# Designing an antibody Fv against a KH domain-containing protein

The target, a KH domain-containing protein from Bacteria candidate phyla (its residues carry no prefix): MNKLLDLAKFLISNIVTNKDGLEITIATPQENVAIVNVKADSADIPIIIGKKGIVIRALRSILRIRAPLDNKFIDISIDDGLQHN

The starting Fv (heavy chain H: and light chain L:, each numbered sequentially): VH: DVQLQESGPSLVKPSQTLSLTCSVTGDSITASYWSWIRKFPGNRLEYMGYVLSGGITDYNPSLKSRISITRDTSKNQYYLDLNSVTTEDTATYYCANLNLVYWGQGTLVTVSA VL: DIVLTQSPATLSVTPGNSVSLSCRASQSIDQYLHWYQQKSHESPRLLIKYASILESGIPSRFSGSGSGTDFTLSINSVETEDFGMYFCQQNLDELPTFGGGTKLEIK

Computed backbone of the complex, before any changes:
Amino acid sequence: MNKLLDLAKFLISNIVTNKDGLEITIATPQENVAIVNVKADSADIPIIIGKKGIVIRALRSILRIRAPLDNKFIDISIDDGLQHN
Amino acid sequence: DVQLQESGPSLVKPSQTLSLTCSVTGDSITASYWSWIRKFPGNRLEYMGYVLSGGITDYNPSLKSRISITRDTSKNQYYLDLNSVTTEDTATYYCANLNLVYWGQGTLVTVSA
Amino acid sequence: DIVLTQSPATLSVTPGNSVSLSCRASQSIDQYLHWYQQKSHESPRLLIKYASILESGIPSRFSGSGSGTDFTLSINSVETEDFGMYFCQQNLDELPTFGGGTKLEIK
């Protein structure tokens, strides 16, 4: 799990304009599921998603290289700042 | 808590532009992106598109020549414009956050001569 | 476009019985399948995310299973408040699409 977090931080921090505004956490709502939660400055959200989602899909693809080895589903979720219960 | 509310006309004539507003209220609202979805009378749901901070949009290809989604962050308001409507655009229109967890109440728009 | 096909279109059930609703994707969507409930005159309510993860606040009688192309929403011991429309939704790598819905109604 630390390798997944380190990889996510490495990838996303190198494409955003404000690294200090970046907050990345991993949730494991089930044993075989890992969700990478990303908070960022509002100006960086369009960069992370990219036009027509091309950037975030590329990020997901890279992170999922880990999933076949661990039998885990891995996704990146953008935290929009709204309360999610 | 966050609340979303759609507003706009309930009746629009064919060939006109359908214009709706989504207003977001609550204690602490900093959401950067919003979606529009519609439900047709036969219960079919269609995702229309979203707008992000900075004006980046992605639209359903079936609507691309007719749709515009814009924002006014100073008012926490997001807008849908759908041009050249026909009776087939009659639907209940919803705004929602990008991950489709928070939805507005919906507003029925009827397109009729 | 990824097409989601829900079946049956209508499902009649006596409260207390259990039911299963089907959603099939036209191509593999991995676990990018989410389930919504919509009662009359209400907005959609998220029930299940990522095929099997129960959303916070949703009763445990709801569960989801499947991956790839075949997905199931199960309701154990249906209650009267459960009647309404159920939609599946995918968000793999394009804009979301929804299934045509299943109406759950009292028998």
């Amino acid at each position: 799990m630390n390798k997944l977090l380190d990889l996510a931080k490495f990838l996303i921090s190198n494409i955003v304009t404000n690294k200090d505004g970046l907050e990345i956490t991993i949730a494991t709502p089930q044993e075989n599921v890992a969700i990478v939660n990303v908070k960022a400055d509002s100006a960086d959200i369009p960069i992370i998603i990219g036009k027509k989602g091309i950037v975030i899909r590329a990020l997901r693809s890279i992170l999922r290289i880990r999933a076949p080895l661990d039998n885990k589903f891995i996704d990146i979720s953008i935290d929009d700042g709204l309360q999610h219960n | 808590d966050v609340q979303l509310q759609e507003s706009g006309p309930s009746l629009v004539k064919p060939s006109q532009t359908l214009s709706l507003t989504c207003s977001v209220t609550g204690d602490s609202i900093t959401a950067s992106y919003w979606s529009w979805i519609r439900k047709f009378p036969g219960n079919r749901l269609e995702y229309m598109g979203y707008v992000l901070s900075g004006g980046i949009t992605d639209y359903n290809p079936s609507l691309k020549s007719r749709i515009s989604i814009t924002r006014d962050t100073s008012k926490n308001q997001y807008y849908l414009d759908l041009n050249s409507v026909t009776t087939e655009d009659t639907a209940t229109y919803y705004c929602a956050n990008l991950n489709l967890v928070y939805w507005g109440q919906g507003t029925l728009v009827t397109v009729s001569a | 476009d990824i097409v989601l096909t829900q079946s049956p279109a209508t499902l009649s059930v006596t409260p207390g019985n259990s039911v299963s609703l089907s959603c099939r994707a036209s191509q593999s969507i991995d676990q990018y399948l989410h389930w919504y409930q919509q009662k009359s005159h209400e907005s959609p309510r998220l029930l299940i995310k990522y095929a099997s993860i129960l959303e916070s606040g949703i009763p445990s009688r709801f569960s989801g299973s499947g991956s790839g192309t075949d997905f199931t929403l199960s309701i154990n011991s249906v209650e009267t408040e459960d009647f309404g429309m159920y939609f599946c939704q995918q968000n793999l790598d394009e804009l979301p699409t929804f299934g045509g819905g299943t109406k759950l109604e009292i028998k």

Every structure and binding outcome here is computed, and none has been measured.

## Variant 1

What happens with valine in place of H:Ala31 and tryptophan in place of H:Tyr50?

Result: The pair is predicted to weaken binding greatly. In the starting design, H:Ala31 grazes Asp80, while H:Tyr50 lies lightly against Ile49, Lys52 and Gly53. The variant cannot be placed reliably on the target. Both replacements are larger, so crowding is possible, but neither can be singled out.

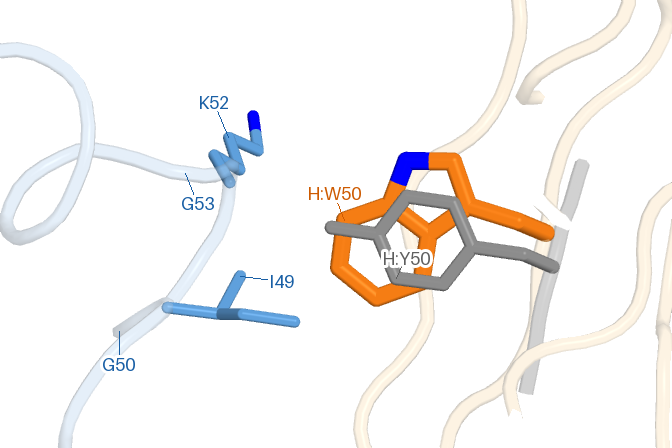
Tryptophan (new, orange) in place of H:Tyr50 (old, gray), with target residues Ile49, Gly50, Lys52 and Gly53 in blue. Only one of the repeated predictions is pictured each time, with dashes for its possible hydrogen bonds; the text counts only contacts that most of the models share.

## Variant 2

How does the design fare with valine in place of H:Trp34 and methionine in place of L:Ile53?

Result: It comes out far behind in the prediction. H:Trp34 originally rests against Leu82, and L:Ile53 against Pro29, Gln30 and Val33. No dependable complex emerges. Valine may be too small to reach Leu82, or flexible methionine may fit less well than branched isoleucine.

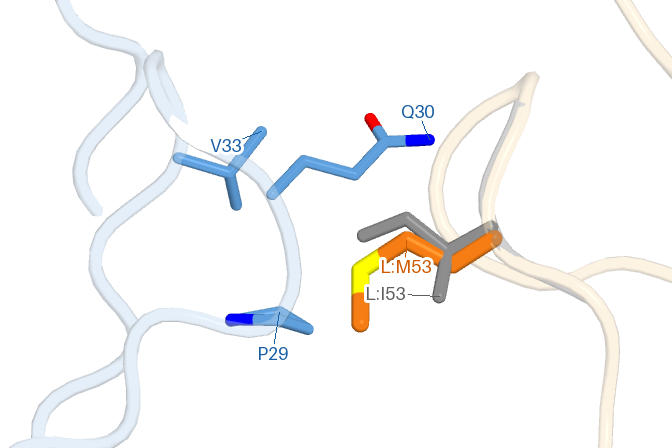
Methionine in place of L:Ile53, overlaid on the earlier pose beside Pro29, Gln30 and Val33.

## Variant 3

What follows from arginine in place of L:Tyr32 and tryptophan in place of L:Tyr50?

Result: These changes are expected to hurt badly. Both tyrosines lie against Phe73 and hydrogen-bond to Asp75, and L:Tyr32 also bonds to Arg64. The new arrangement is uncertain, but arginine could repel Arg64, and tryptophan lacks tyrosine's hydroxyl.

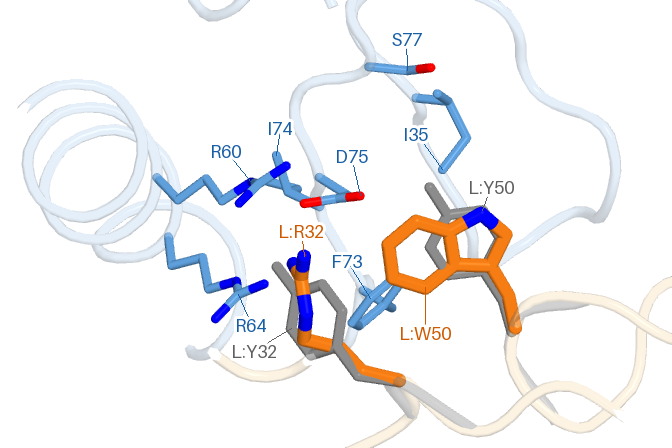
Arginine in place of L:Tyr32 and tryptophan in place of L:Tyr50, overlaid on the earlier pose near Arg64, Phe73 and Asp75.

## Variant 4

What does lysine in place of H:Asn97 do?

Result: It is predicted to impair binding severely. The asparagine hydrogen-bonds to Asp80 and sits against Leu82. Lysine yields no trustworthy placement despite complementing Asp80's charge, which suggests that size and hydrogen-bond geometry matter more here.

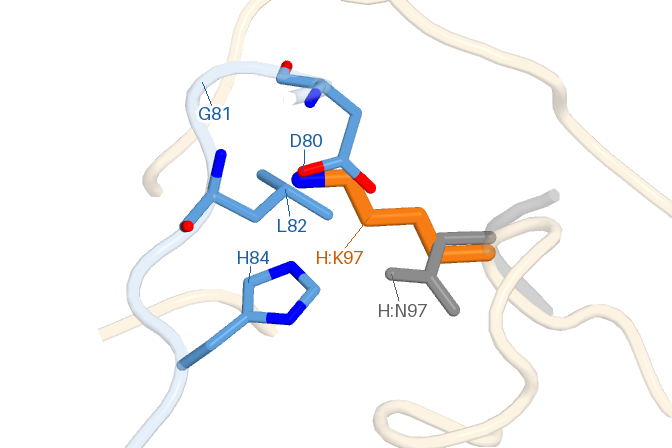
Lysine in place of H:Asn97, overlaid on the earlier pose near Asp80 and Leu82.

## Variant 5

What is the effect of tyrosine in place of H:Ser53 and arginine in place of L:Gln31?

Result: Together they are predicted to strengthen binding, and this variant becomes the current lead. H:Tyr53 gives up serine's hydrogen bond to the Ser42 backbone but spreads across Ser42, Ala43 and Pro46. L:Arg31 keeps the Phe73 contact, reaches Val33 and hydrogen-bonds to Gln30. Elsewhere, H:Asp58 gains a salt bridge with Lys52. The greater reach of either new side chain could explain the gain.

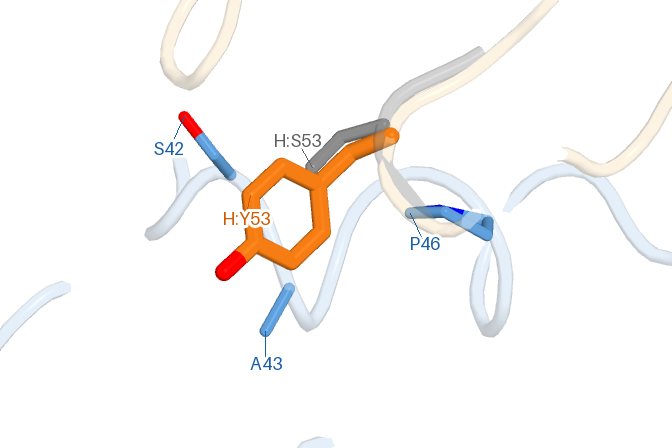
Tyrosine in place of H:Ser53, with Ser42, Ala43 and Pro46.

## Variant 6

What about aspartate in place of H:Tyr33 and leucine in place of L:Asp30?

Result: The prediction puts this far behind the current lead. There, H:Tyr33 lies against Ile45 and Asp80, and L:Asp30 against Phe73. The variant finds no convincing orientation. Losing the ring and putting an acid beside Asp80 could both be costly, though leucine may contribute.

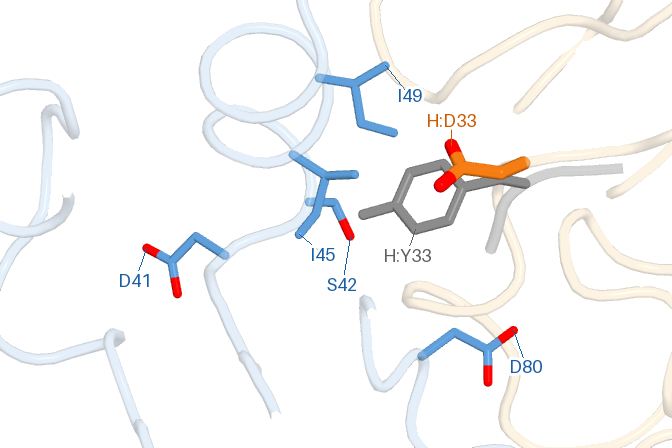
Aspartate in place of H:Tyr33, overlaid on the earlier pose near Ile45 and Asp80.

## Variant 7

How does glutamine in place of H:Leu52 compare?

Result: It is expected to hurt a great deal. Leucine nestles against Pro46 and Ile49, whereas the glutamine variant has no reliable modelled complex. A polar amide probably suits this nonpolar patch poorly.

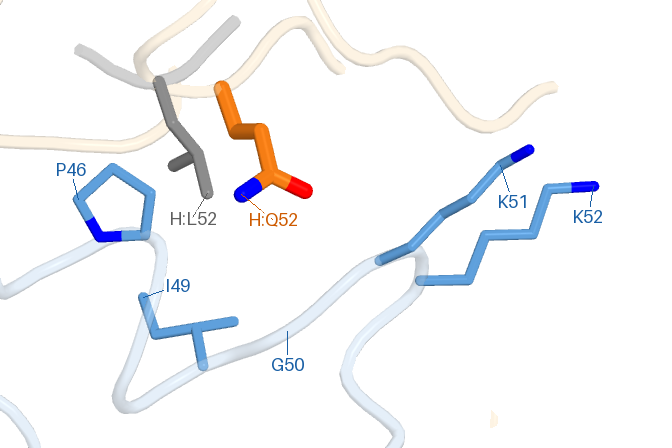
Glutamine in place of H:Leu52, near Pro46 and Ile49.

## Variant 8

What comes of phenylalanine in place of H:Ala31 and glycine in place of H:Tyr33?

Result: Binding is predicted to weaken sharply. H:Ala31 only brushes Ser42 and Asp80, and glycine has no side chain to replace tyrosine against Ile45 and Asp80. With the new placement unresolved, either added bulk or the missing ring could be responsible.

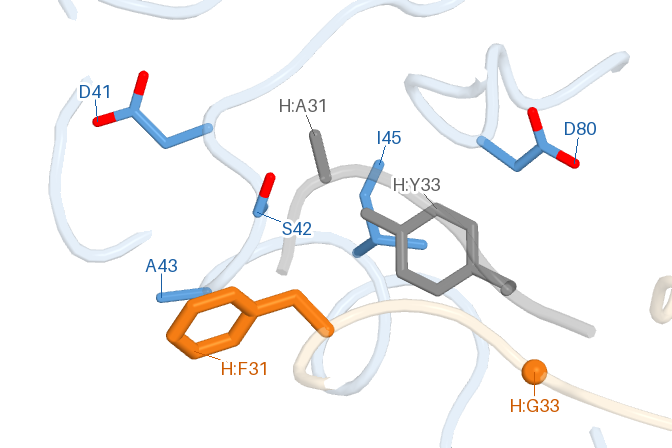
Glycine in place of H:Tyr33 and phenylalanine in place of H:Ala31, near Ser42, Ile45 and Asp80.

## Variant 9

What happens with phenylalanine in place of L:Glu94?

Result: This change is predicted to improve binding greatly and joins the current lead. Glutamate has no consistent partner, while phenylalanine leans on Lys52, plausibly along its hydrocarbon stem. H:Asp58 shifts its salt bridge from Lys52 to Lys51, and the H:Thr57 backbone also bonds to Lys51, although L:Tyr32 loses its hydrogen bond to Asp75. The benefit may come from supplying nonpolar surface where a charge went unused.

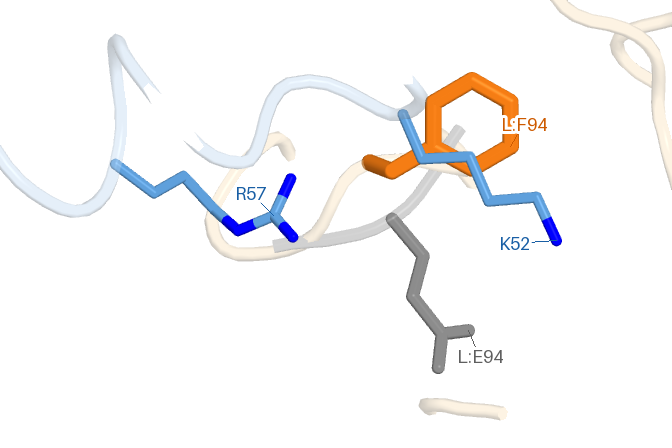
Phenylalanine in place of L:Glu94, with Lys52 and Arg57.

## Variant 10

How do threonine in place of H:Tyr33 and serine in place of H:Asp58 fare?

Result: They come out far behind in the prediction. Threonine loses Ile45 and scarcely reaches Asp80. Serine gives up aspartate's salt bridge to Lys51 and hydrogen bond to the Lys52 backbone. Every replacement of H:Tyr33 so far accompanies a large setback, suggesting that its ring matters, though each comes with a second change.

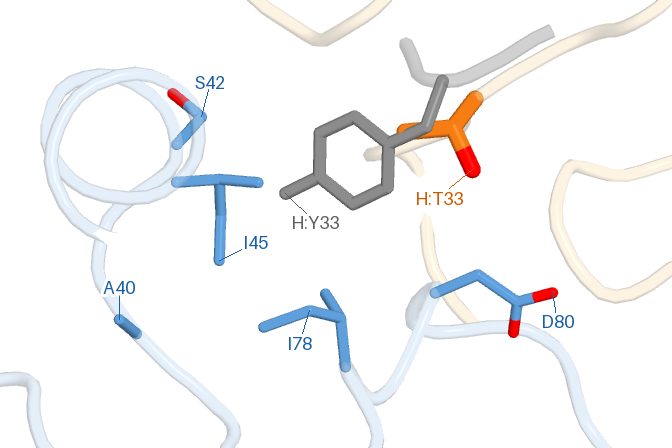
Threonine in place of H:Tyr33, near Ile45 and Asp80.

## Variant 11

What does arginine in place of H:Tyr50 do?

Result: It is predicted to impair binding. Like tyrosine, arginine only skims Ile49, Lys52 and Gly53, but H:Asp58 no longer rests against Lys52. Taken with the tryptophan in Variant 1, this hints that longer or bulkier side chains fit poorly, with positive charge near Lys52 a possible further cost.

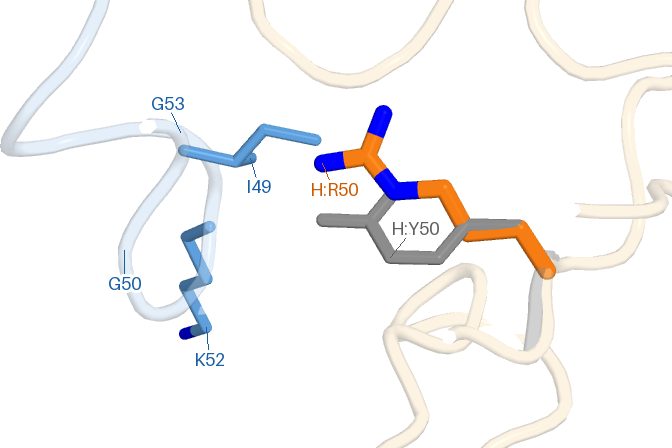
Arginine in place of H:Tyr50, with Ile49, Gly50, Lys52 and Gly53.

## Variant 12

What follows from glutamate in place of L:Leu92?

Result: Predicted binding is about the same, so the current lead stays. Leucine's backbone hydrogen bond to Arg60 gives way to glancing contacts with Arg57 and Arg60. Opposite charges are nearby, yet no salt bridge forms.

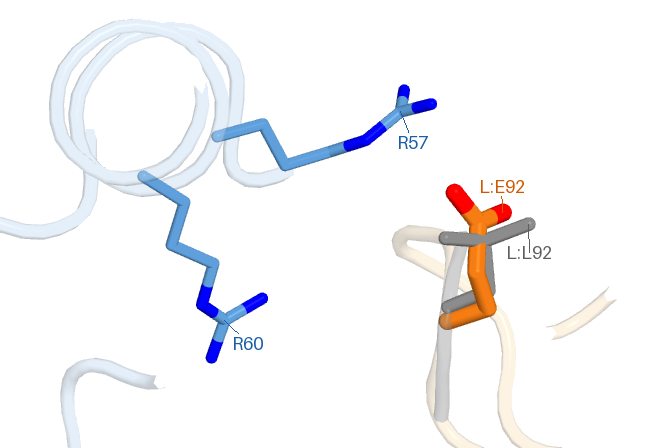
Glutamate in place of L:Leu92, with Arg57 and Arg60.

## Variant 13

What if arginine in place of H:Tyr102 accompanies glutamate in place of L:Leu92?

Result: The pair comes out roughly level in the prediction and is not kept. Tyrosine contacts Leu82 and hydrogen-bonds to Gln83 and His84, while arginine merely grazes Leu82 and His84. Glutamate again loses the Arg60 bond. New contacts elsewhere, including H:Val101 with Gln83, may compensate.

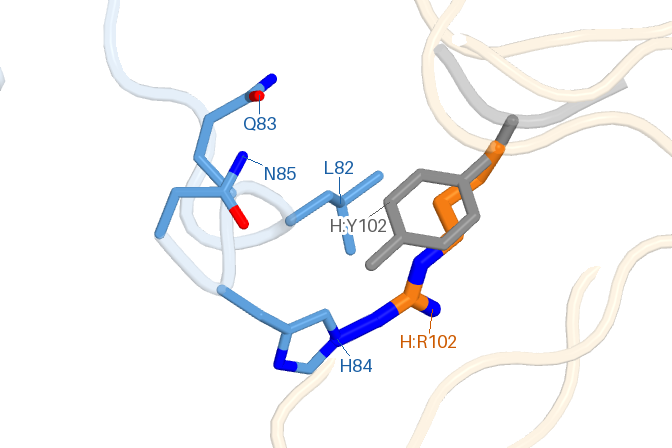
Arginine in place of H:Tyr102, near Leu82, Gln83 and His84.

## Variant 14

How does leucine in place of H:Ile29 compare?

Result: It is expected to make little difference, and the current lead stands. Isoleucine touches Gly81, whereas leucine makes no lasting target contact, so that interaction appears dispensable.

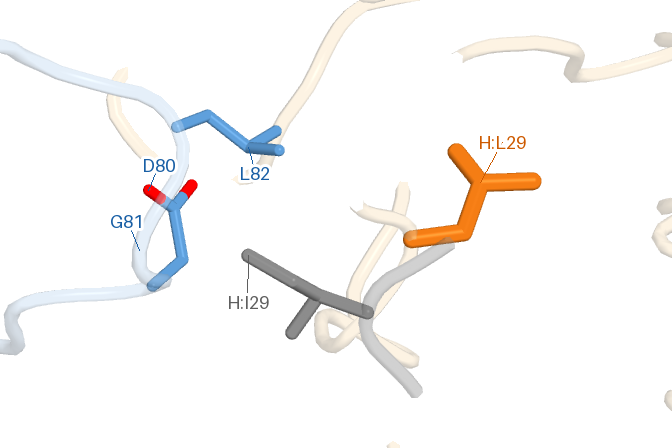
Leucine in place of H:Ile29, with Asp80, Gly81 and Leu82.

## Variant 15

What about phenylalanine in place of H:Asp27 together with leucine in place of H:Ile29?

Result: The combination is predicted to weaken binding. Phenylalanine meets Gly81 and Leu82, where aspartate has no regular partner, but leucine again loses Gly81, and H:Thr57 and H:Asp58 let go of Lys51. Since leucine alone is neutral, phenylalanine or the pairing is the likely cause, though the local contacts do not explain why.

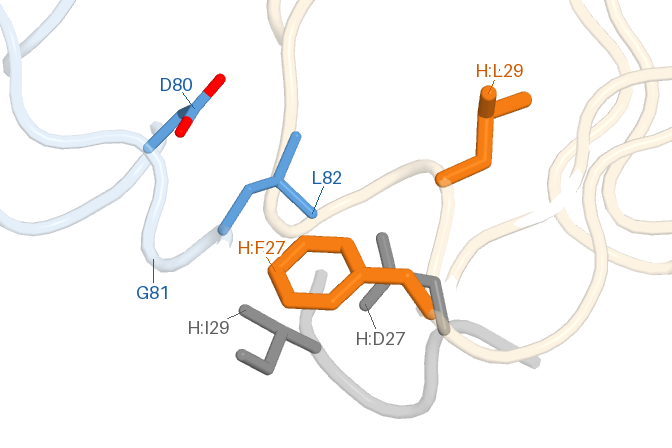
Phenylalanine in place of H:Asp27 and leucine in place of H:Ile29, with Asp80, Gly81 and Leu82.

## Variant 16

What is the effect of arginine in place of H:Tyr102 and serine in place of L:Asn91?

Result: The pair is expected to help, and both changes enter the current lead. Arginine keeps tyrosine's Leu82 contact and bond to the Gln83 backbone but drops His84. Serine retains asparagine's backbone hydrogen bond to Arg60. Elsewhere, L:Phe94 gains Ile49 and Gly53, and L:Tyr32 settles against Arg64, while contacts with Lys51 are lost. Given the level outcome of Variant 13, the smaller serine may allow a closer fit, but it is never tested alone.

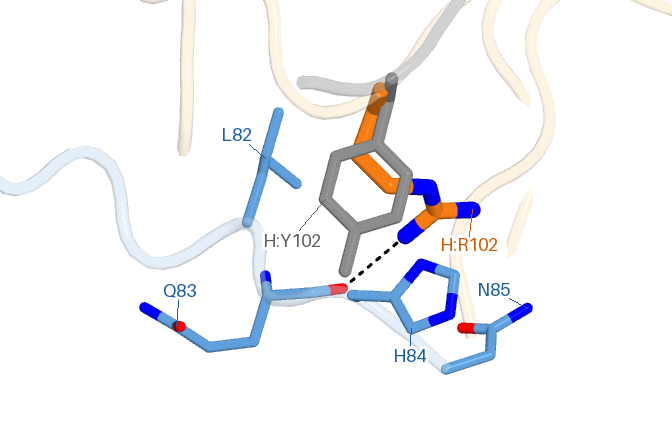
Arginine in place of H:Tyr102, with Leu82, Gln83, His84 and Asn85.

## The final design

Variant 16 is the best overall and comes out far ahead of the start in the prediction, with a confidently modelled interface. It carries H:Tyr53, H:Arg102, L:Arg31, L:Ser91 and L:Phe94.

Its sequence: VH: DVQLQESGPSLVKPSQTLSLTCSVTGDSITASYWSWIRKFPGNRLEYMGYVLYGGITDYNPSLKSRISITRDTSKNQYYLDLNSVTTEDTATYYCANLNLVRWGQGTLVTVSA VL: DIVLTQSPATLSVTPGNSVSLSCRASQSIDRYLHWYQQKSHESPRLLIKYASILESGIPSRFSGSGSGTDFTLSINSVETEDFGMYFCQQSLDFLPTFGGGTKLEIK

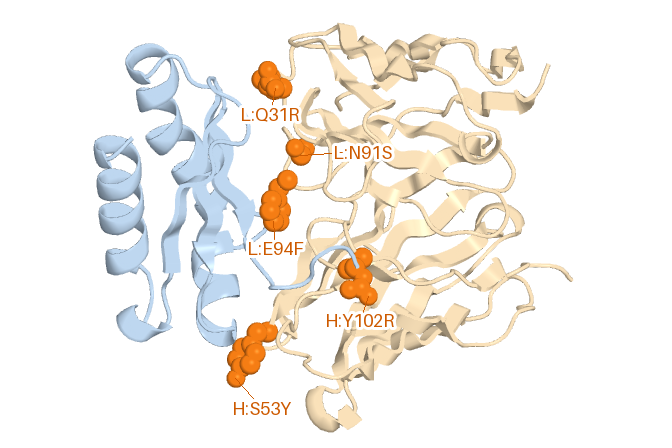
The final complex, with the target pale blue, the binder pale orange and side chains that differ from the start as orange spheres.

## What this target wants from a binder

The predictions favor nonpolar and aromatic side chains along the target's Ser42 to Ile56 stretch. Single changes support H:Leu52 against Pro46 and Ile49, and L:Phe94, which ends up against Ile49, Gly53 and Ile56. Support for H:Tyr33 and H:Tyr53 comes only from paired changes.

Around Asp80 and Leu82, they favor a short hydrogen-bonding side chain at H:Asn97 and probably a large ring at H:Trp34. Around Phe73 and Asp75, paired changes point to keeping L:Tyr32 and L:Tyr50, with the long L:Arg31 reaching Gln30. Small L:Ser91 is favored together with H:Arg102, while H:Ile29 and L:Leu92 tolerate the replacements tried.

The predictions disfavor lysine in place of H:Asn97, arginine in place of H:Tyr50, glutamine in place of H:Leu52 and, less certainly, removing the H:Tyr33 ring or adding one at H:Asp27. Neither a nearby opposite charge nor an extra contact is enough by itself to improve predicted binding.